# Side-chain swaps in a minibinder against a Trichococcus Ig-like domain-containing protein

The surface covered by the binder lay mainly along a helical stretch of the target, where tyrosine rings were interspersed with smaller side chains and a few charged ones. The target was an Ig-like domain-containing protein from Trichococcus, possibly a single domain of it, and the binder was a helical miniprotein of 64 residues. All structures and outcomes described here were computed, and none was tested experimentally.

Target sequence: MMLFGIIRVYENQLYLYRLTENHYKAQTLLAYTDYWLKEHNKESTPENRIVPASLSFDEGSVHCVADASGKVTATVTLQNAYSETLVVEILSPQ

Starting binder sequence: SPEEMLAELFELIKKAAKGSKEAVREAEELIKRFEKAMKKGLASPSEERLFKFLKSILKKIKNH

The two are predicted to dock like this:
Amino acid sequence: MMLFGIIRVYENQLYLYRLTENHYKAQTLLAYTDYWLKEHNKESTPENRIVPASLSFDEGSVHCVADASGKVTATVTLQNAYSETLVVEILSPQ
Amino acid sequence: SPEEMLAELFELIKKAAKGSKEAVREAEELIKRFEKAMKKGLASPSEERLFKFLKSILKKIKNH
Repeated sequence: MMLFGIIRVYENQLYLYRLTENHYKAQTLLAYTDYWLKEHNKESTPENRIVPASLSFDEGSVHCVADASGKVTATVTLQNAYSETLVVEILSPQ
Repeated sequence: SPEEMLAELFELIKKAAKGSKEAVREAEELIKRFEKAMKKGLASPSEERLFKFLKSILKKIKNH
């Protein structure tokens, strides 16, 4: 009874740690991609925007799809196939 | 704790990516604290992996 309960809690903790690590990595790569896009487009125009199809990292890749409004849908895929998506707006100068 | 330091570093990196220079300085101080904890053996292998990843991303932000 108690031994099986302890094992099940331990297995859940290992699973949660792995989910947390994946989330941190994905969110960090998406935050960096947001930064990258904004830094490379500080002086861009809608006609000259710099949106790479992907950014490559040791831990995975970020695939970017831009629309005409300047919104970029960035999807990170880690090496273990874990994936998250963020929409980035490349805004005009204020 | 190493877990708390990693969560804090993650939040600081997000702020640094939005342009906060104060967050960069705070992240660098936290990195020094985490490296001391690693030398004392207080961080797990998975925590060390995540730390090295976060540090590398901060470096990319600093070098823009």

In the starting model, the binder's third helix made most of the contacts. At one end, its Arg49 and Leu50 met target Glu21 and Tyr24. In the middle, its Phe53, Leu54 and Ile57 gathered around target Thr28. Farther along, binder Lys60, Ile61 and the terminal His64 covered target Tyr32 and Tyr35. Phe10 joined in from the binder's first helix. Each variant was made from the running best and compared with it, beginning with this design.

## His64Trp

Replacing the binder's terminal His64 with tryptophan made the modelled interaction weaker. The histidine had rested against target Tyr35, whereas the variant could not be placed reliably on the target. The large, rigid indole may have been hard to accommodate there, and the swap was not kept.

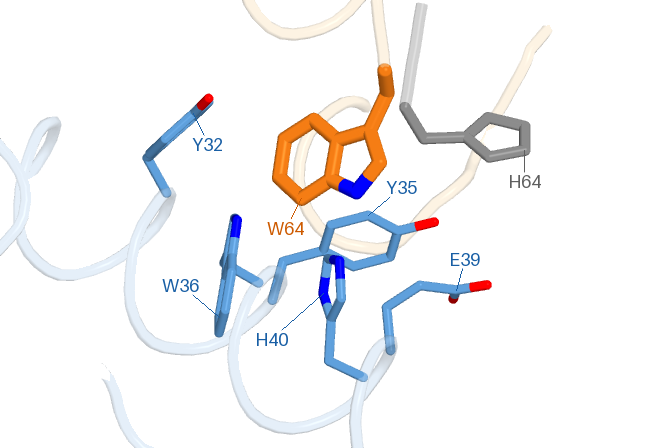
His64Trp beside target Tyr32, Tyr35, Trp36, Glu39 and His40, with the old side chain in gray, the new one in orange and target residues in blue. Throughout, dashed lines are the polar contacts of just the one model drawn; only those that persist from model to model count as bonds in the text.

## Lys60Glu

The charge reversal Lys60Glu, in the binder's third helix, was disfavored by the calculation. Lysine had lain against target Tyr32, and with glutamate the binding arrangement became uncertain. A tyrosine ring can accept both the methylene chain and the positive charge of lysine, so a shorter, negative side chain was plausibly a poorer partner.

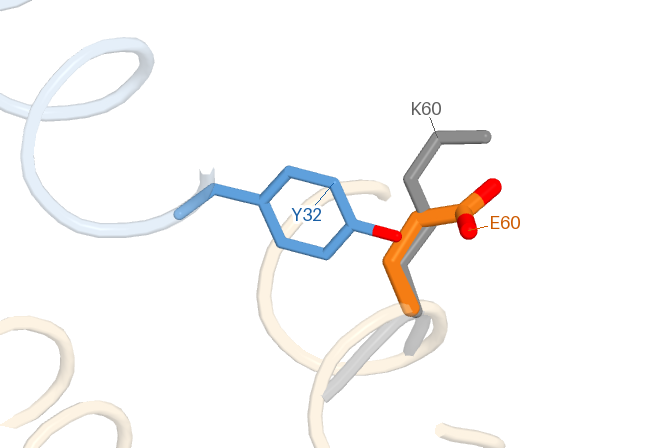
Lys60Glu and target Tyr32, with the variant superimposed on the earlier design's pose.

## Phe53Tyr

Adding a hydroxyl to binder Phe53 left the design about level by the score. Phenylalanine had touched target Lys25, Thr28, Leu29 and Glu59, but the variant sat differently on the target, with its tyrosine against target Ala31. The similar outcome therefore did not show that tyrosine fitted the original site. Phenylalanine was retained.

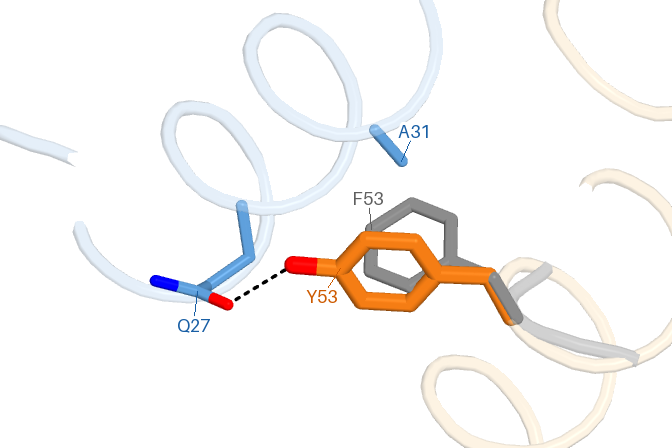
Phe53Tyr near target Gln27 and Ala31, with the old binder superimposed on the new pose.

## Phe10Arg

With Phe10Arg in the binder's first helix, the modelled interface deteriorated. The phenyl ring had covered target Tyr24, Gln27 and Thr28, and no dependable placement emerged for the variant. A flexible, charged side chain probably could not replace this flat, nonpolar surface.

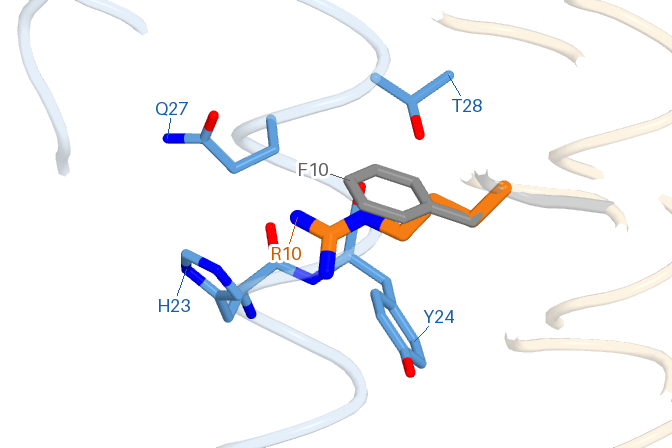
Phe10Arg near target His23, Tyr24, Gln27 and Thr28, with the variant overlaid on the earlier design's pose.

## Arg49Phe

The Arg49Phe variant was far inferior by the score. Arginine, early in the binder's third helix, had formed a salt bridge with target Glu21, and after the swap the binder's position was poorly defined. Phenylalanine cannot pair with a carboxylate, so loss of the charge pair was a likely contributor.

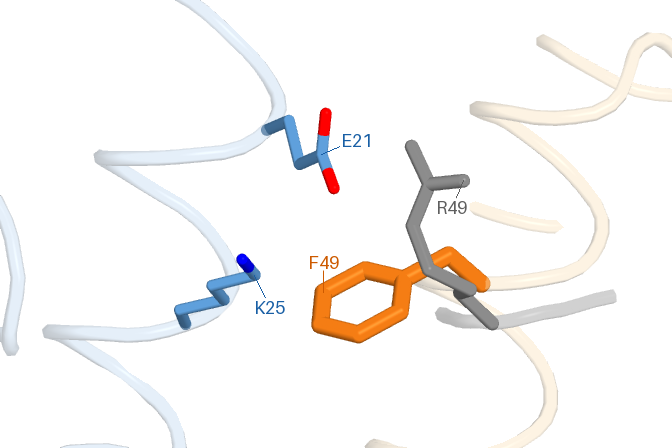
Arg49Phe with target Glu21 and Lys25.

## Lys60Leu

Leucine in place of binder Lys60 weakened the modelled interaction. The lysine's contact with target Tyr32 gave way to a complex too uncertain to interpret. Since both an acidic and a nonpolar replacement had fared worse, the reach of lysine, its positive charge or both appeared to matter. The starting design remained the running best.

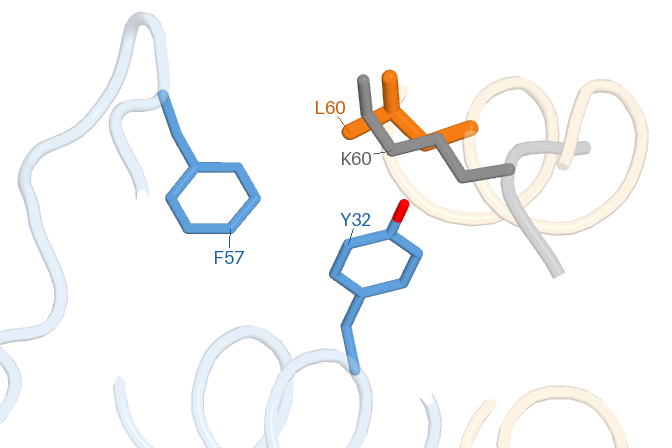
Lys60Leu with target Tyr32 and Phe57.

## Ile61Leu

The modelled interface improved greatly with Ile61Leu, near the end of the binder's third helix. Isoleucine had contacted target Tyr32 and Tyr35 and made a backbone hydrogen bond to the latter. Leucine kept both ring contacts without that bond, so the contacts alone did not explain the gain. Leucine branches farther from the backbone and generally suits helices better, which may have helped this segment settle in this particular sequence. The variant became the running best.

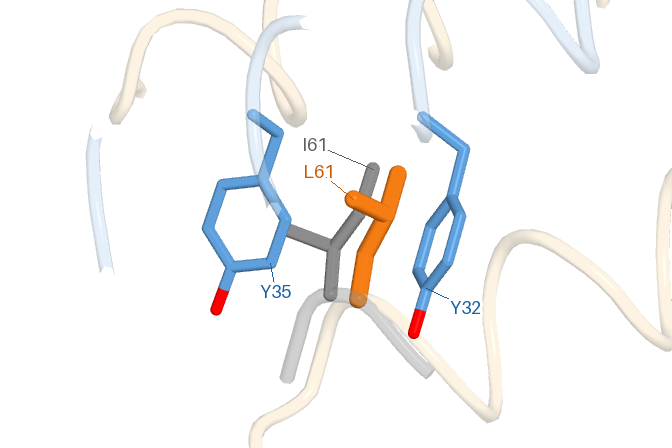
Ile61Leu with target Tyr32 and Tyr35.

## Leu50Phe

The calculation favored Leu50Phe, toward the other end of the same binder helix. In the running best, leucine had touched target Glu21, Tyr24 and Lys25. Phenylalanine kept the latter two contacts, and a hydrogen bond appeared between binder Ser46 and target Tyr17. The broader ring may have fitted better against the tyrosine ring and the hydrocarbon part of the lysine, though its contribution could not be separated from that of the new bond. The swap was carried forward with Ile61Leu.

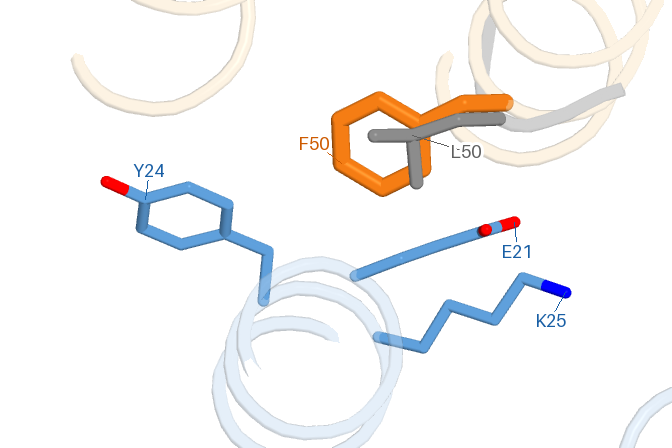
Leu50Phe with target Glu21, Tyr24 and Lys25.

## Ile57Leu

Exchanging binder Ile57 for leucine made the modelled interaction much weaker. Isoleucine had sat against target Thr28 and Tyr32 at the center of the interface, while the variant found no well-defined position. The two side chains have the same size and similar hydrophobicity, which pointed to a requirement for shape. The exchange that had helped at binder position 61 did not transfer to this site.

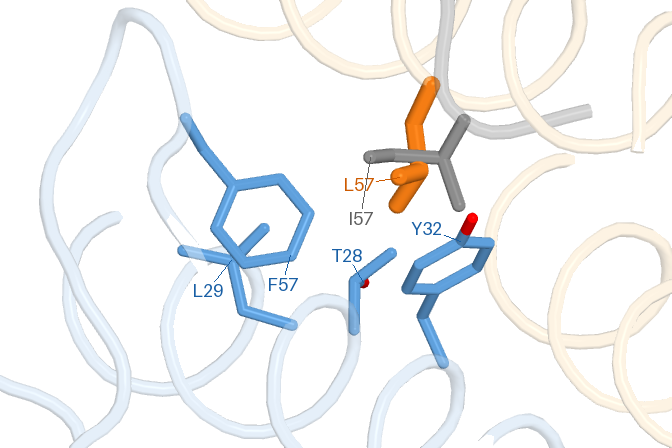
Ile57Leu among target Thr28, Leu29, Tyr32 and Phe57.

## Ile57Arg

Arginine at binder position 57 was strongly disfavored by the calculation. The binder adopted a different pose, in which the arginine met target Tyr24 instead of Thr28 and Tyr32. The shift suggested that the original, largely nonpolar site could not house a long, charged side chain.

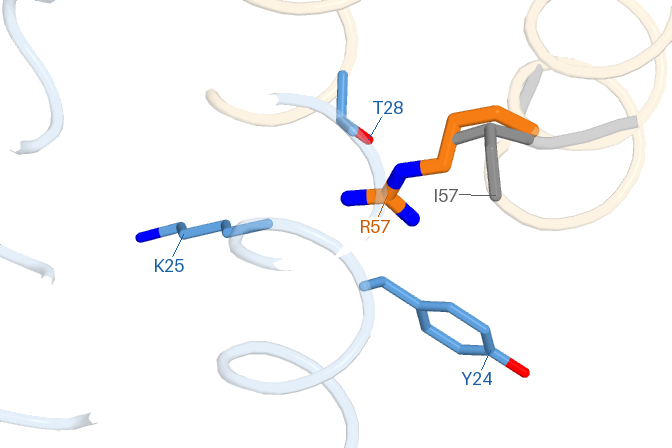
Ile57Arg near target Tyr24, Lys25 and Thr28, with the old binder overlaid on the new pose.

## Phe50Tyr

The modelled interface deteriorated sharply when binder Phe50 became tyrosine. Phenylalanine had lain against target Tyr24 and Lys25, but the variant could not be positioned with any certainty. Leucine and phenylalanine had both been accommodated here, so the added hydroxyl may have been crowded or buried without a hydrogen-bonding partner. The running best kept phenylalanine.

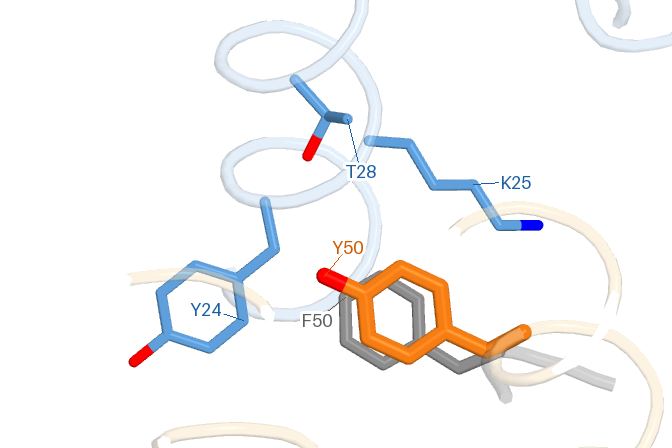
Phe50Tyr with target Tyr24, Lys25 and Thr28.

## Ile57Ala

Shortening binder Ile57 to alanine gave a design far inferior by the score. Where isoleucine had bridged target Thr28 and Tyr32, the alanine variant yielded no trustworthy arrangement. A lone methyl group probably left the space underfilled. Together with the leucine and arginine results, this suggested that the site depended on the bulk, branching and nonpolar character of isoleucine, which stayed in place.

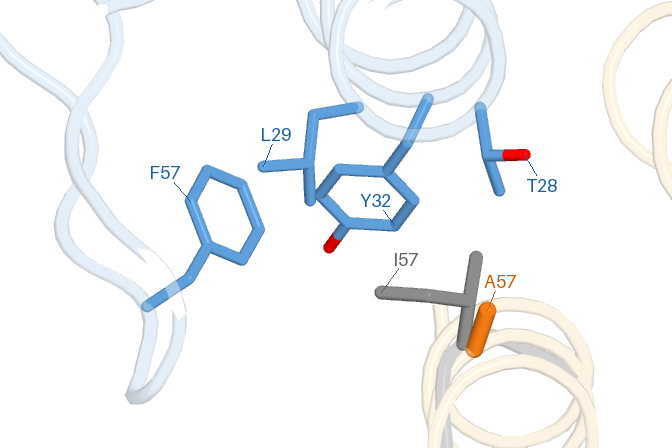
Ile57Ala among target Thr28, Leu29, Tyr32 and Phe57, with the variant superimposed on the earlier design's pose.

## His64Ile

His64Ile, at the binder's C-terminus, made the modelled interaction stronger. In the running best, histidine had contacted target Tyr35 and Glu39. Isoleucine kept these contacts and also reached target Tyr32 and Trp36, while the hydrogen bond from binder Ser46 to target Tyr17 was lost.

A compact, nonpolar side chain apparently fitted this aromatic cluster better than the more polar histidine. The earlier tryptophan result suggested that hydrophobic bulk alone was not enough, although that swap had been made in the starting sequence. His64Ile joined Leu50Phe and Ile61Leu in the running best.

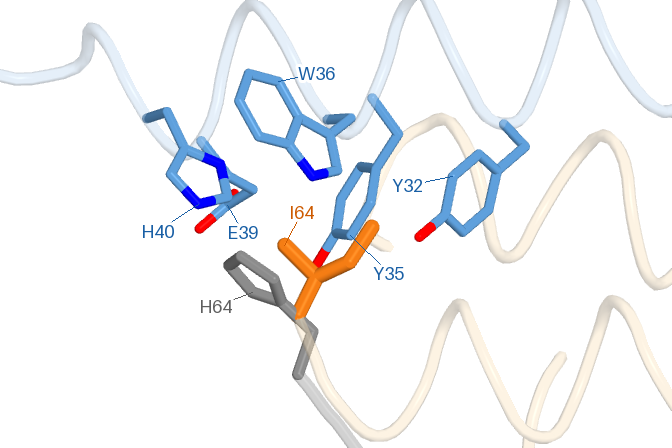
His64Ile beside target Tyr32, Tyr35, Trp36, Glu39 and His40.

## Leu61Ile

Returning binder Leu61 to isoleucine left the modelled interaction essentially unchanged. Either residue rested against target Tyr32 and Tyr35. The large earlier advantage of leucine thus seemed to depend on the rest of the sequence. With Phe50 and Ile64 present, the binder may have been anchored well enough for the branching at this position to matter little. Leucine was retained.

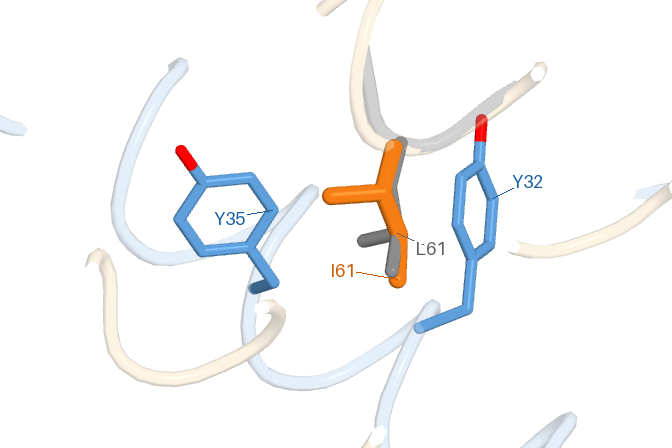
Leu61Ile with target Tyr32 and Tyr35.

## Ala37Glu

Ala37Glu, in the binder's second helix, was neither favored nor disfavored by the calculation. Neither residue made a persistent contact with the target, so the added charge presumably had little to act on across the interface. The swap was not carried forward.

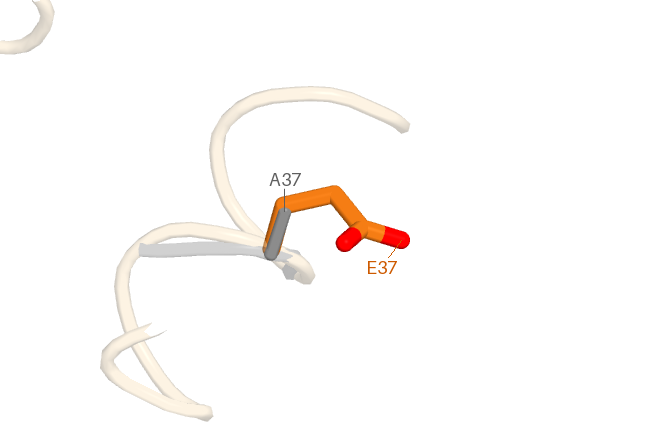
Ala37Glu in the binder, with no target residue near enough to be drawn.

## Ile13Val

Trimming binder Ile13 to valine made no appreciable difference to the modelled interface. From the first helix, both side chains only grazed target Thr28, and removing one carbon probably cost little contact area. The running best was unchanged.

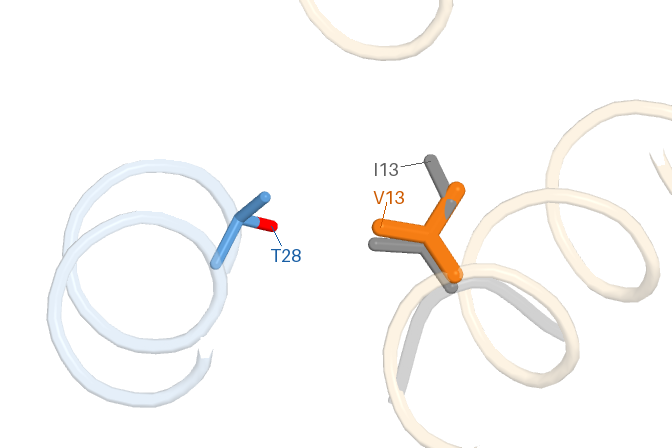
Ile13Val with target Thr28.

## Leu54Tyr

The Leu54Tyr variant was comparable to the running best by the score. Like leucine, the tyrosine met target Thr28 from the binder's third helix. Binder Ser46 regained its hydrogen bond to target Tyr17, and binder Phe50 added a contact with target Glu21. The position appeared to have room for a ring, but the extra contacts brought no predicted benefit, and the swap was not kept.

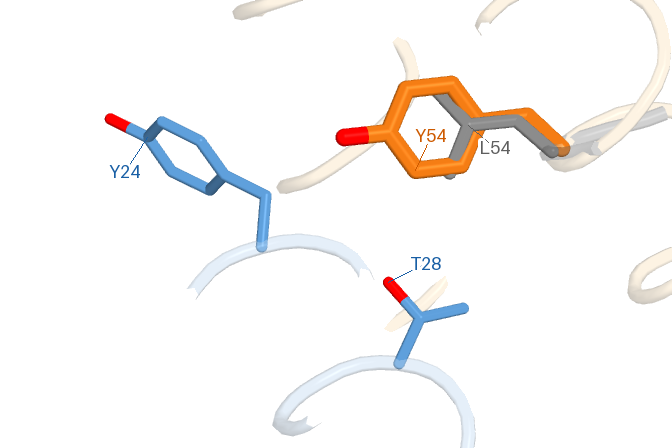
Leu54Tyr with target Tyr24 and Thr28.

## The design carrying Leu50Phe, Ile61Leu and His64Ile

The best design overall combined Leu50Phe, Ile61Leu and His64Ile. It was far superior to the starting design by the score, and its interface was predicted with confidence.

Final binder sequence: SPEEMLAELFELIKKAAKGSKEAVREAEELIKRFEKAMKKGLASPSEERFFKFLKSILKKLKNI

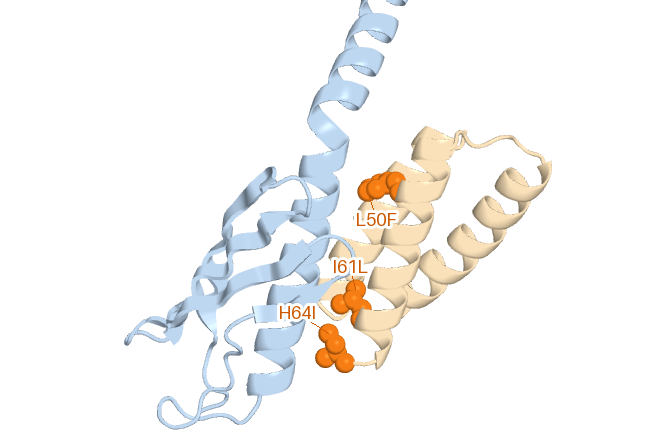
The whole final complex, with the target in pale blue, the binder in pale orange and the side chains that differ from the start as orange spheres.

## What the predictions favored against this target

The predictions favored a largely nonpolar helical face running along the target from Tyr24 to Glu39. At its center, binder Ile57 contacted target Thr28, Leu29, Tyr32 and Phe57, and isoleucine was strongly preferred to every alternative tried. Nearby, binder Phe53 covered target Lys25, Thr28, Leu29 and Glu59, while binder position 54 accepted leucine or tyrosine against target Thr28.

Around target Tyr24, the calculation preferred phenylalanine at binder positions 10 and 50. At the other end, it preferred lysine at binder position 60 against target Tyr32 and Phe57, and isoleucine at binder position 64 among target Tyr32, Tyr35, Trp36 and Glu39. Leucine was the safer choice at binder position 61, although isoleucine matched it once the other swaps were present. Binder Ala17 also touched target Ala31 but was never varied.

The swaps to avoid, according to the predictions, were arginine at binder position 10, tyrosine at 50, leucine, alanine or arginine at 57, glutamate or leucine at 60, and tryptophan at 64. Tyrosine at 53 changed the pose without a gain. Phenylalanine in place of binder Arg49 was strongly disfavored in the starting design, although the arginine's salt bridge was not among the final contacts. Overall, the calculation favored nonpolar side chains of a particular shape at each site, and added bulk or additional contacts did not reliably improve the modelled interface.